The target is a DUF3108 domain-containing protein from an unclassified Novosphingobium.

Target sequence: MPLLAFATPAAADWQYTRWGMPLDEVIAASSGKATLVPEEKGKRIRKLQRLAIGSVTEGKAEFQVEFYFDKKKLKLIRYVPTSKISCGEEEQLLIEQFGPAEPSTMQFQFTTMNKAVGKSRKLKWAYPVENQLTFSTLWFEREDMPGIKTEQICTAVIEPKEAA

Starting binder sequence: MKYIFEFIFNDGSVQVFELTQSPDDPKLSALELLDLSQMFSEELEKEYGPGKIKKTYVYDENGEVIFESEDDEQ

Structure prediction before any mutation:
């Protein structure tokens, strides 16, 4: 299965979708691969609402796909792993497909969780011309045992490329 | 900058985490805050049992809600 969907003015931005599609068109275009999520039970990120979910299998990797809408128009797609693929394995798959990317890292300290440091690692790629693919991994390390990582959480996000 | 992570449990109890970020560091995105809330939620469920969290909110220091979720046993 090709891992890359090319976006053109008349083509999909991701698989069976393009930005701006209303929810009913996303569901119809998915041919049963996407299902509705009630608005009051979905996730909301600022003005974005998760109104549909789907699934994708890539080799041994399985993902829940989340479809986020602004004012009922598709704006962002988020992949969340549901199989036992590690975040490092997923990162390597993306590097093999899209080429090397310069990692960006960040630390933060939690005032209510003494001795723990949160860490974030991001890789970014152009995702055909007008879109951006971001892979993010988050984990915690204990201050008293540096380098000992907790379980990682990772997601891949496809969205329109930011205006500069 | 401060972000407040609030977890409301089915029994009405509340757990709150504050994340303080240096002004010299890159600003956390809303998607990163969503991912962090998921990590905190998973840690809380290890401690108190799965399926106990009813609602999650993330605010900035001005009270603006950045992320919210109502979890019904996913």
């Amino acid at each position: 299965m090709p891992l890359l969907a090319f976006a053109t003015p008349a083509a999909a931005d991701w698989q069976y979708t393009r930005w701006g599609m209303p929810l009913d068109e996303v569901i119809a275009a998915s041919s049963g691969k996407a299902t509705l999520v009630p608005e009051e039970k979905g996730k909301r990120i600022r003005k974005l609402q998760r109104l549909a979910i789907g699934s994708v299998t890539e080799g041994k990797a399985e993902f829940q796909v989340e479809f986020y809408f602004d004012k009922k128009k598709l704006k962002l797609i988020r992949y969340v792993p549901t199989s036992k693929i590690s975040c490092g394995e997923e990162e390597q798959l993306l590097i093999e497909q899209f080429g090397p990317a310069e990692p960006s890292t960040m630390q933060f300290q939690f005032t209510t969780m003494n001795k723990a440091v949160g860490k974030s690692r991001k890789l970014k790629w152009a995702y055909p011309v007008e879109n951006q693919l971001t892979f993010s991994t988050l984990w915690f390390e204990r201050e008293d045992m540096p380098g000992i990582k907790t379980e990682q959480i990772c997601t891949a996000v496809i969205e329109p490329k930011e205006a500069a | 900058m401060k972000y407040i992570f609030e977890f409301i449990f089915n029994d009405g109890s509340v757990q709150v985490f504050e994340l303080t970020q240096s002004p010299d560091d890159p600003k956390l995105s809303a998607l990163e805050l969503l991912d962090l809330s998921q990590m905190f939620s998973e840690e809380l469920e290890k401690e108190y049992g799965p399926g106990k969290i009813k609602k999650t909110y993330v605010y900035d220091e001005n009270g603006e809600v950045i992320f919210e979720s109502e979890d019904d046993e996913q």

All structures and outcomes here are computational predictions, and none comes from an assay.

The first variant changes the binder's A to T at position 30, M to Q at 39 and F to I at 40, and is computed to be unfavorable. All three lie in the binder's helix. T30 gains a hydrogen bond to target R46, and I40 keeps target F110 and F140 while adding M113. Q39 bonds to the backbone of target E151 but gives up methionine's contacts with L138 and W139. Lost hydrophobic packing may outweigh the new polar bonds, though no mutation is isolated. The starting design remains the parent.

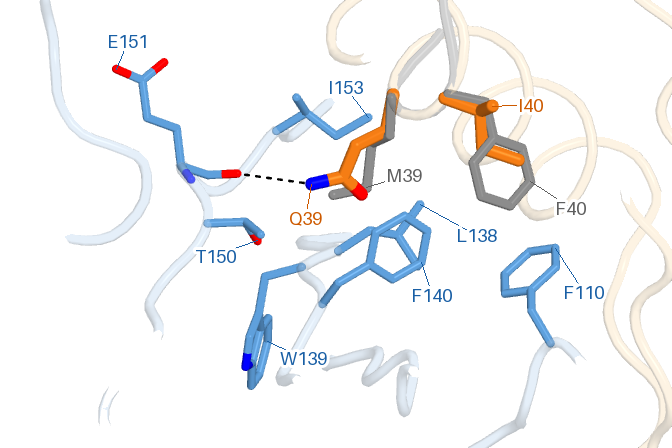
M to Q at 39 and F to I at 40 near target F110, L138 and F140, with old side chains gray, new ones orange and target residues blue. Here and below, any dashes link polar atoms that lie close in one sampled model; the discussion ignores those that don't recur across predictions.

Q to E at position 38 is computed to be favorable. The helix glutamine rested against target I153, whereas the glutamate forms salt bridges with target K43 and R78. These attractions appear to outweigh the like charge of nearby target E66. This variant becomes the parent.

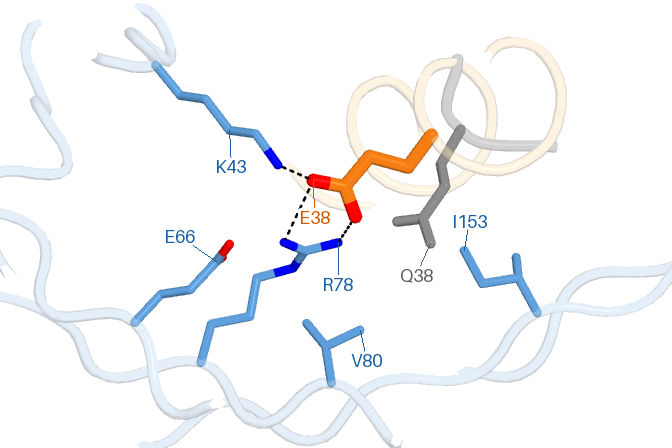
Q to E at 38 with target K43, E66, R78 and I153.

Combining L to N at position 19, A to R at 30 and E to L at 38 is computed to be strongly unfavorable. The binder cannot be placed reliably, so only the old contacts offer clues. Leucine 38 cannot form the salt bridges, and asparagine is a poor substitute for L19, which lay against target F108 and F110 from the binder's second strand. Arginine also brings bulk and charge to where A30 met target I45.

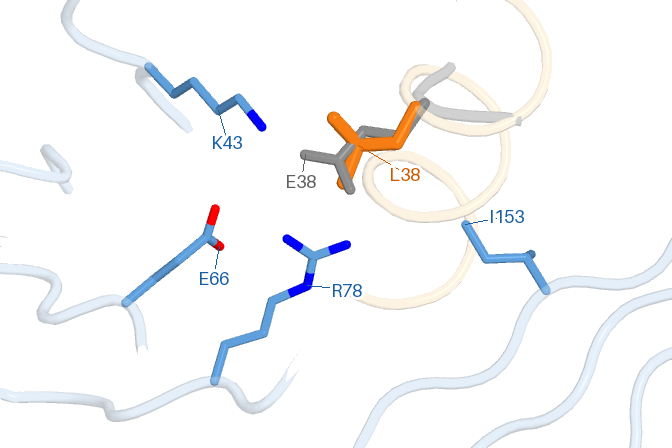
E to L at 38, overlaid on the parent's pose, with target K43, E66 and R78.

With E to D at position 38, the computed outcome is essentially neutral. The shorter acid still pairs with target K43 and R78 and still lies near E66, suggesting that charge matters more here than reach. The parent keeps E38.

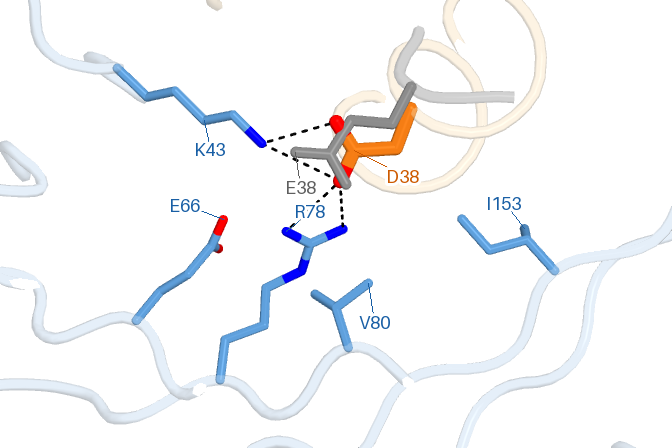
E to D at 38 with target K43, E66 and R78.

L to K at position 31 is computed to be strongly unfavorable, and leaves the binding arrangement uncertain. In the parent, this helix leucine sits among target I45, L76 and V157. A lysine would probably have to shed water from its charged tip with no compensating partner in that hydrophobic patch.

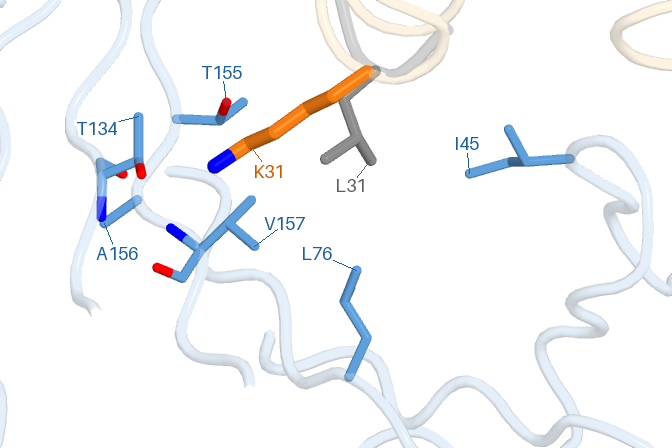
L to K at 31, overlaid on the parent's pose, with target I45, L76 and V157.

Together, D to N at position 25, L to V at 31 and E to Q at 70 are computed to be favorable. N25, in a loop, turns a faint contact with target Q107 into a hydrogen bond to its backbone. Q70, in the fourth strand, bonds to the backbone of target E39 and pairs its own backbone with G42. V31 stays nonpolar but only grazes the patch that leucine filled. The new bonds plausibly supply the gain, and valine may simply be tolerated. All three pass into the new parent.

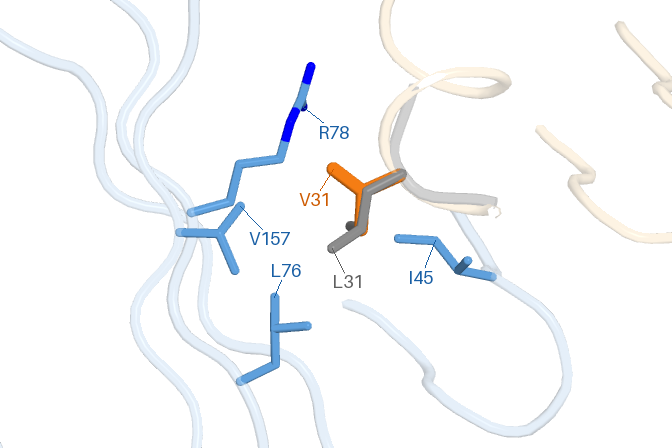
L to V at 31 with target I45, L76, R78 and V157.

A strongly unfavorable result is computed for L to K at position 19, E to D at 32 and F to W at 40. K19 retains target F110 and touches M113 but loses F108, and neighboring binder E18 loses its hydrogen bonds to target T111. In the helix, D32 keeps the salt bridge to target K122 but drops the bond to S120 and the contact with L138. W40 preserves phenylalanine's contacts and adds a bond to target E151, so the other two mutations are the likelier causes.

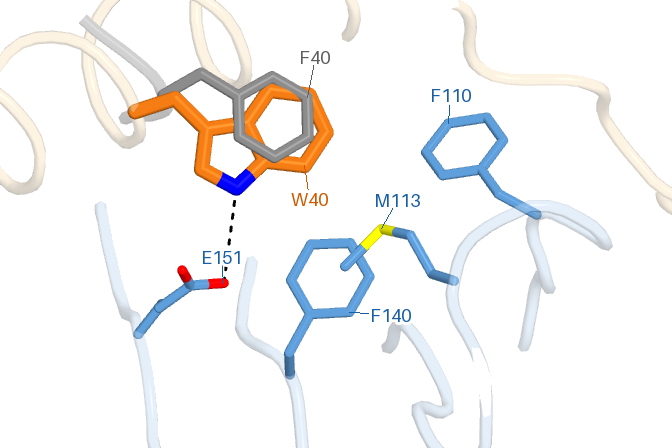
F to W at 40 with target F110, M113, F140 and E151.

Changing E to Q at position 68 is computed to be unfavorable. This fourth-strand residue still lies against target R44 and pairs with its backbone, but the neutral amide cannot keep the salt bridge. A few distant contacts also lapse. The similar size of the two side chains points to charge as the useful feature.

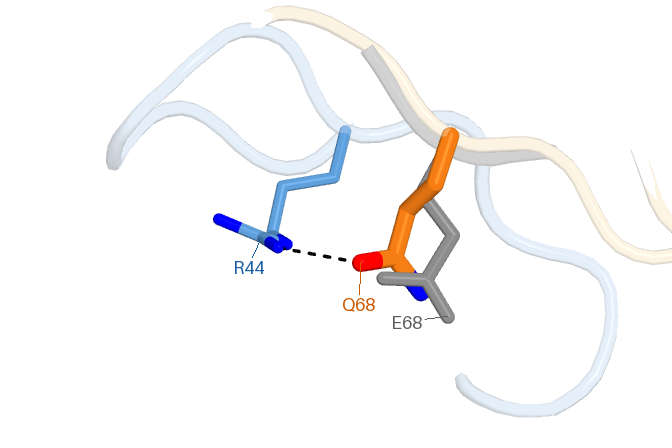
E to Q at 68 beside target R44.

The variant with L to I at position 19, L to Q at 34 and I to V at 66 is computed to be favorable. I19 preserves the contacts with target F108 and F110, and V66, in the fourth strand, preserves the backbone pairing and contact with target R46. In the helix, Q34 still lies along target I45 and R78, while its amide adds a hydrogen bond to target Y68. Binder D60 also replaces E64 as the salt-bridge partner of R46. The bond from Q34 is a plausible contributor, but it is not tested alone. This variant is the next parent.

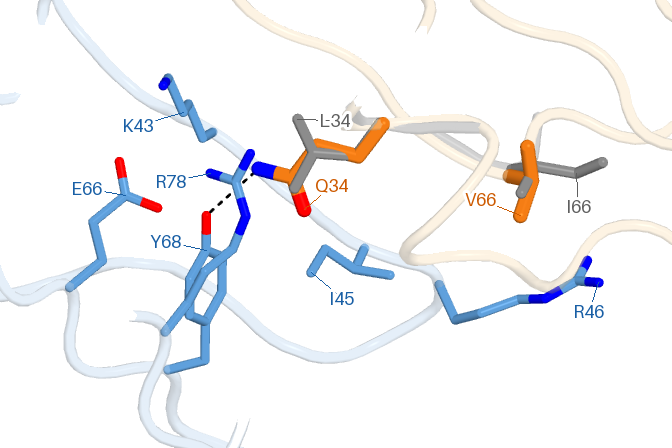
L to Q at 34 and I to V at 66 with target I45, R46, Y68 and R78.

L to E at position 28, E to F at 38 and S to A at 69 are jointly computed to be strongly unfavorable. The loop leucine covered target M106 and F108, whereas E28 finds no lasting partner. F38 trades the salt bridges for contact with target I45, R78 and T155, and position 69 remains marginal. The binder shifts on the target, possibly because it has lost both a hydrophobic anchor and a charged one.

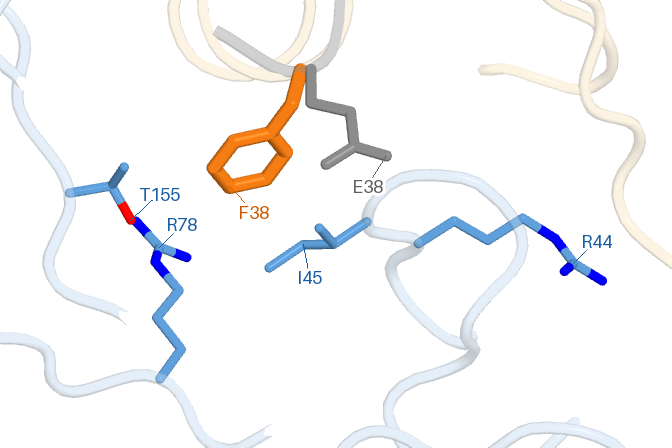
E to F at 38 with target I45, R78 and T155, the parent overlaid on the variant's pose.

For L to Y at position 36, E to H at 43 and E to W at 68, the computed outcome is strongly unfavorable. The binder settles in a different orientation. Y36 leaves leucine's site among target F108, L138 and F140 for M106 and S120, and H43 moves from target E151 to F140. W68 loses both the salt bridge and the backbone pairing with target R44. With so much rearranged, the cost cannot be assigned to one mutation.

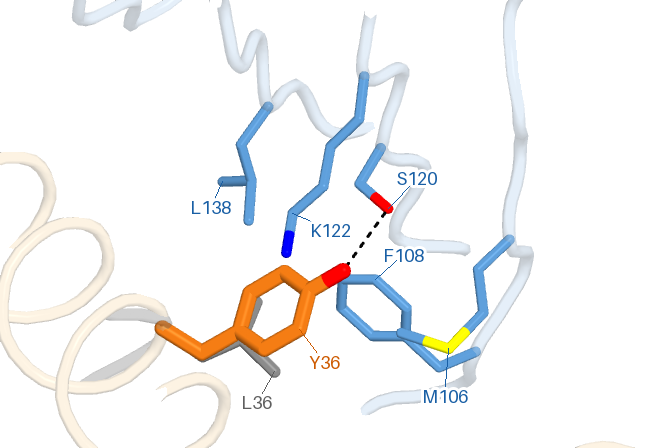
L to Y at 36 with target M106, F108, S120 and L138, the parent overlaid on the variant's pose.

Replacing F with L at position 17, P with I at 26 and S with Y at 69 is computed to be unfavorable. In the second strand, the aromatic ring reached target F110 and T112, but leucine only brushes T112. I26 keeps the loop's contact with target M106, and Y69 gains one with target K43. Binder E18 and N25 lose hydrogen bonds to target T112 and Q107, suggesting a looser fit along this edge.

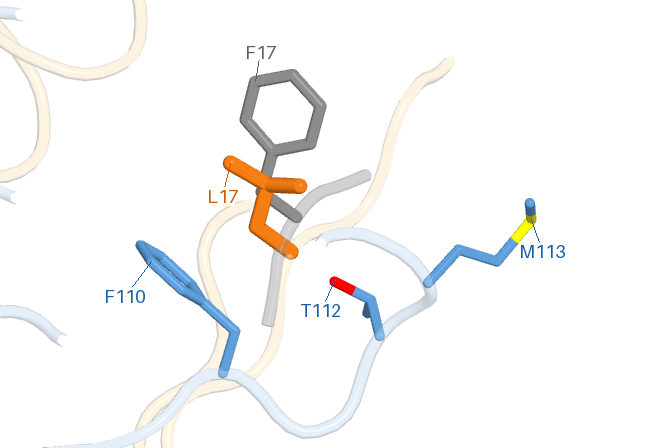
F to L at 17 with target F110, T112 and M113.

I to H at position 19, L to M at 28 and Q to N at 70 are computed to be strongly unfavorable as a set. H19 still touches target F108 and F110, though with a more polar ring, and M28 keeps M106 but loses F108. N70 exchanges glutamine's bonds to target E39 and G42 for one to the E40 backbone. Binder T20 also loses its pairing with target Q109, so both of the binder's pairing strands may be less well seated.

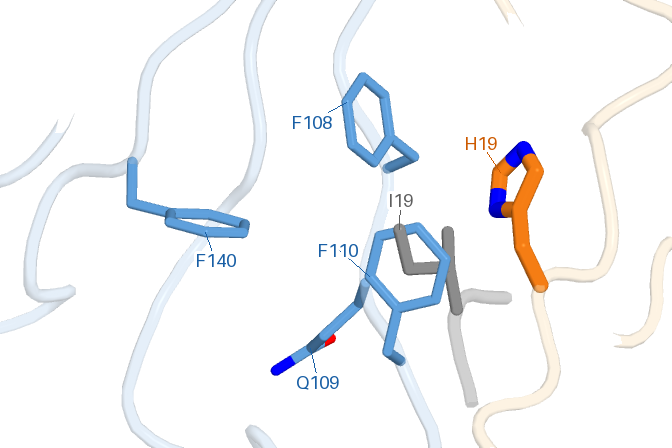
I to H at 19 with target F108, Q109 and F110.

On its own, F to Y at position 67 is computed to be strongly unfavorable. Phenylalanine in the fourth strand lies against target K43 and R44, while tyrosine keeps only K43. Elsewhere, binder M39 loses target L138, and other contacts come and go. The added hydroxyl may be hard to accommodate, but the contacts do not explain so large an effect.

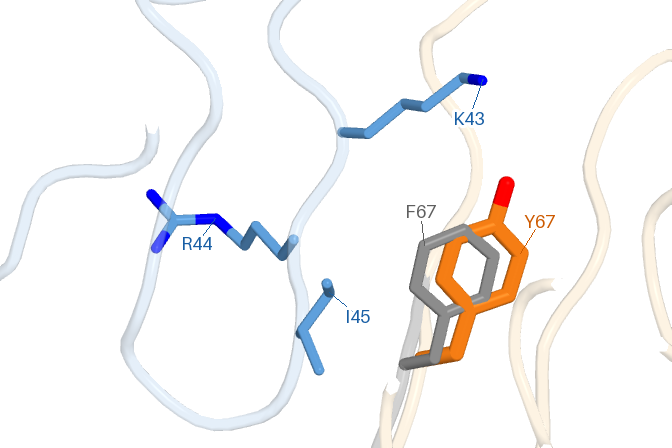
F to Y at 67 with target K43, R44 and I45.

A strongly unfavorable outcome is computed for D to W at position 35, with no dependable placement of the binder. The helix aspartate forms a salt bridge with target R78 and a hydrogen bond with T155 while fitting against L138 and I153. Tryptophan removes the charge and is probably too large for this space.

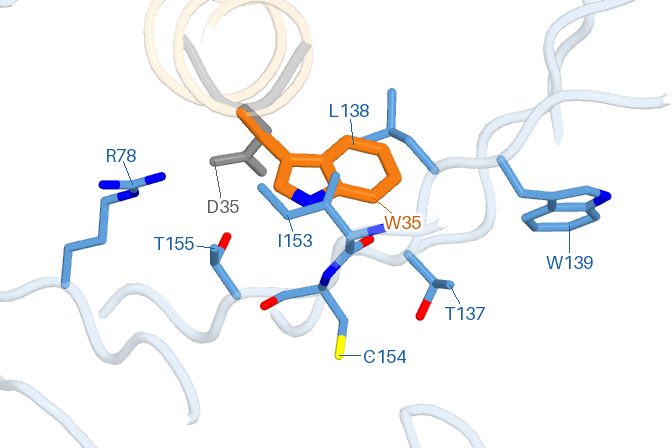
D to W at 35, overlaid on the parent's pose, with target R78, L138, I153 and T155.

Combining L to Y at position 36, F to W at 67 and S to Q at 69 is computed to be strongly unfavorable. The model finds no convincing complex. The larger rings may crowd the sites where L36 met target F108, L138 and F140 and where F67 met target K43 and R44. That would fit the earlier variants at both positions. S69 had little contact to lose.

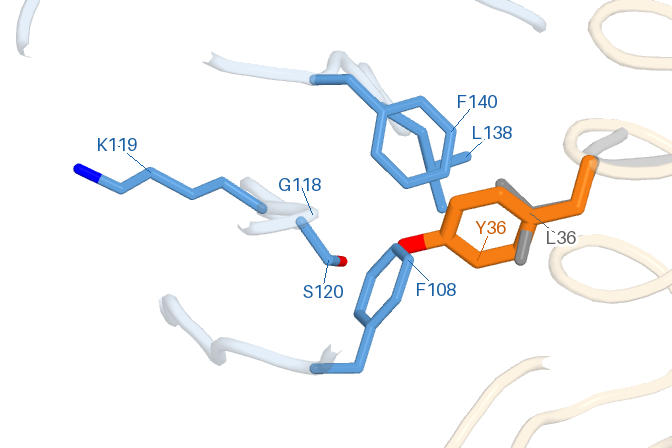
L to Y at 36, overlaid on the parent's pose, with target F108, L138 and F140.

The best design is therefore the parent that carries I19, N25, V31, Q34, E38, V66 and Q70. It is computed to be far more favorable than the start, and its interface is predicted with confidence.

Final binder sequence: MKYIFEFIFNDGSVQVFEITQSPDNPKLSAVELQDLSEMFSEELEKEYGPGKIKKTYVYDENGEVVFESQDDEQ

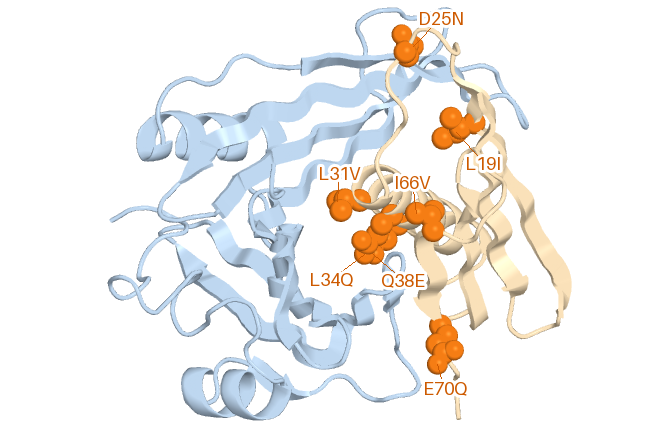
The final complex, with the target pale blue, the binder pale orange and side chains that differ from the start as orange spheres.

The predictions favor a binder that lays its helix on the target's sheet and pairs strands on either side, through E18 and T20 with target Q109 and T111, and through V66, E68 and Q70 with target G42 to R46. Binder F17, I or L at 19, L28, L36, M39 and F40 supply hydrophobic cover for target M106, F108, F110, L138 and F140, and position 31 suits a nonpolar residue such as L or V. Acids are favored opposite the target's basic residues: E32 at K122, D35 at R78, E or D at 38 between K43 and R78, and E68 at R44. Amides at 25, 34 and 70 add hydrogen bonds, although their support comes only from combined mutations.

The clearest things to avoid, each shown by a single mutation, are lysine at 31, tryptophan at 35, loss of the charge at 68 and tyrosine in place of F67. Less directly, the predictions also disfavor polar or charged residues at 19, an acid at 28, tyrosine at 36 and hydrophobic replacements for the acid at 38.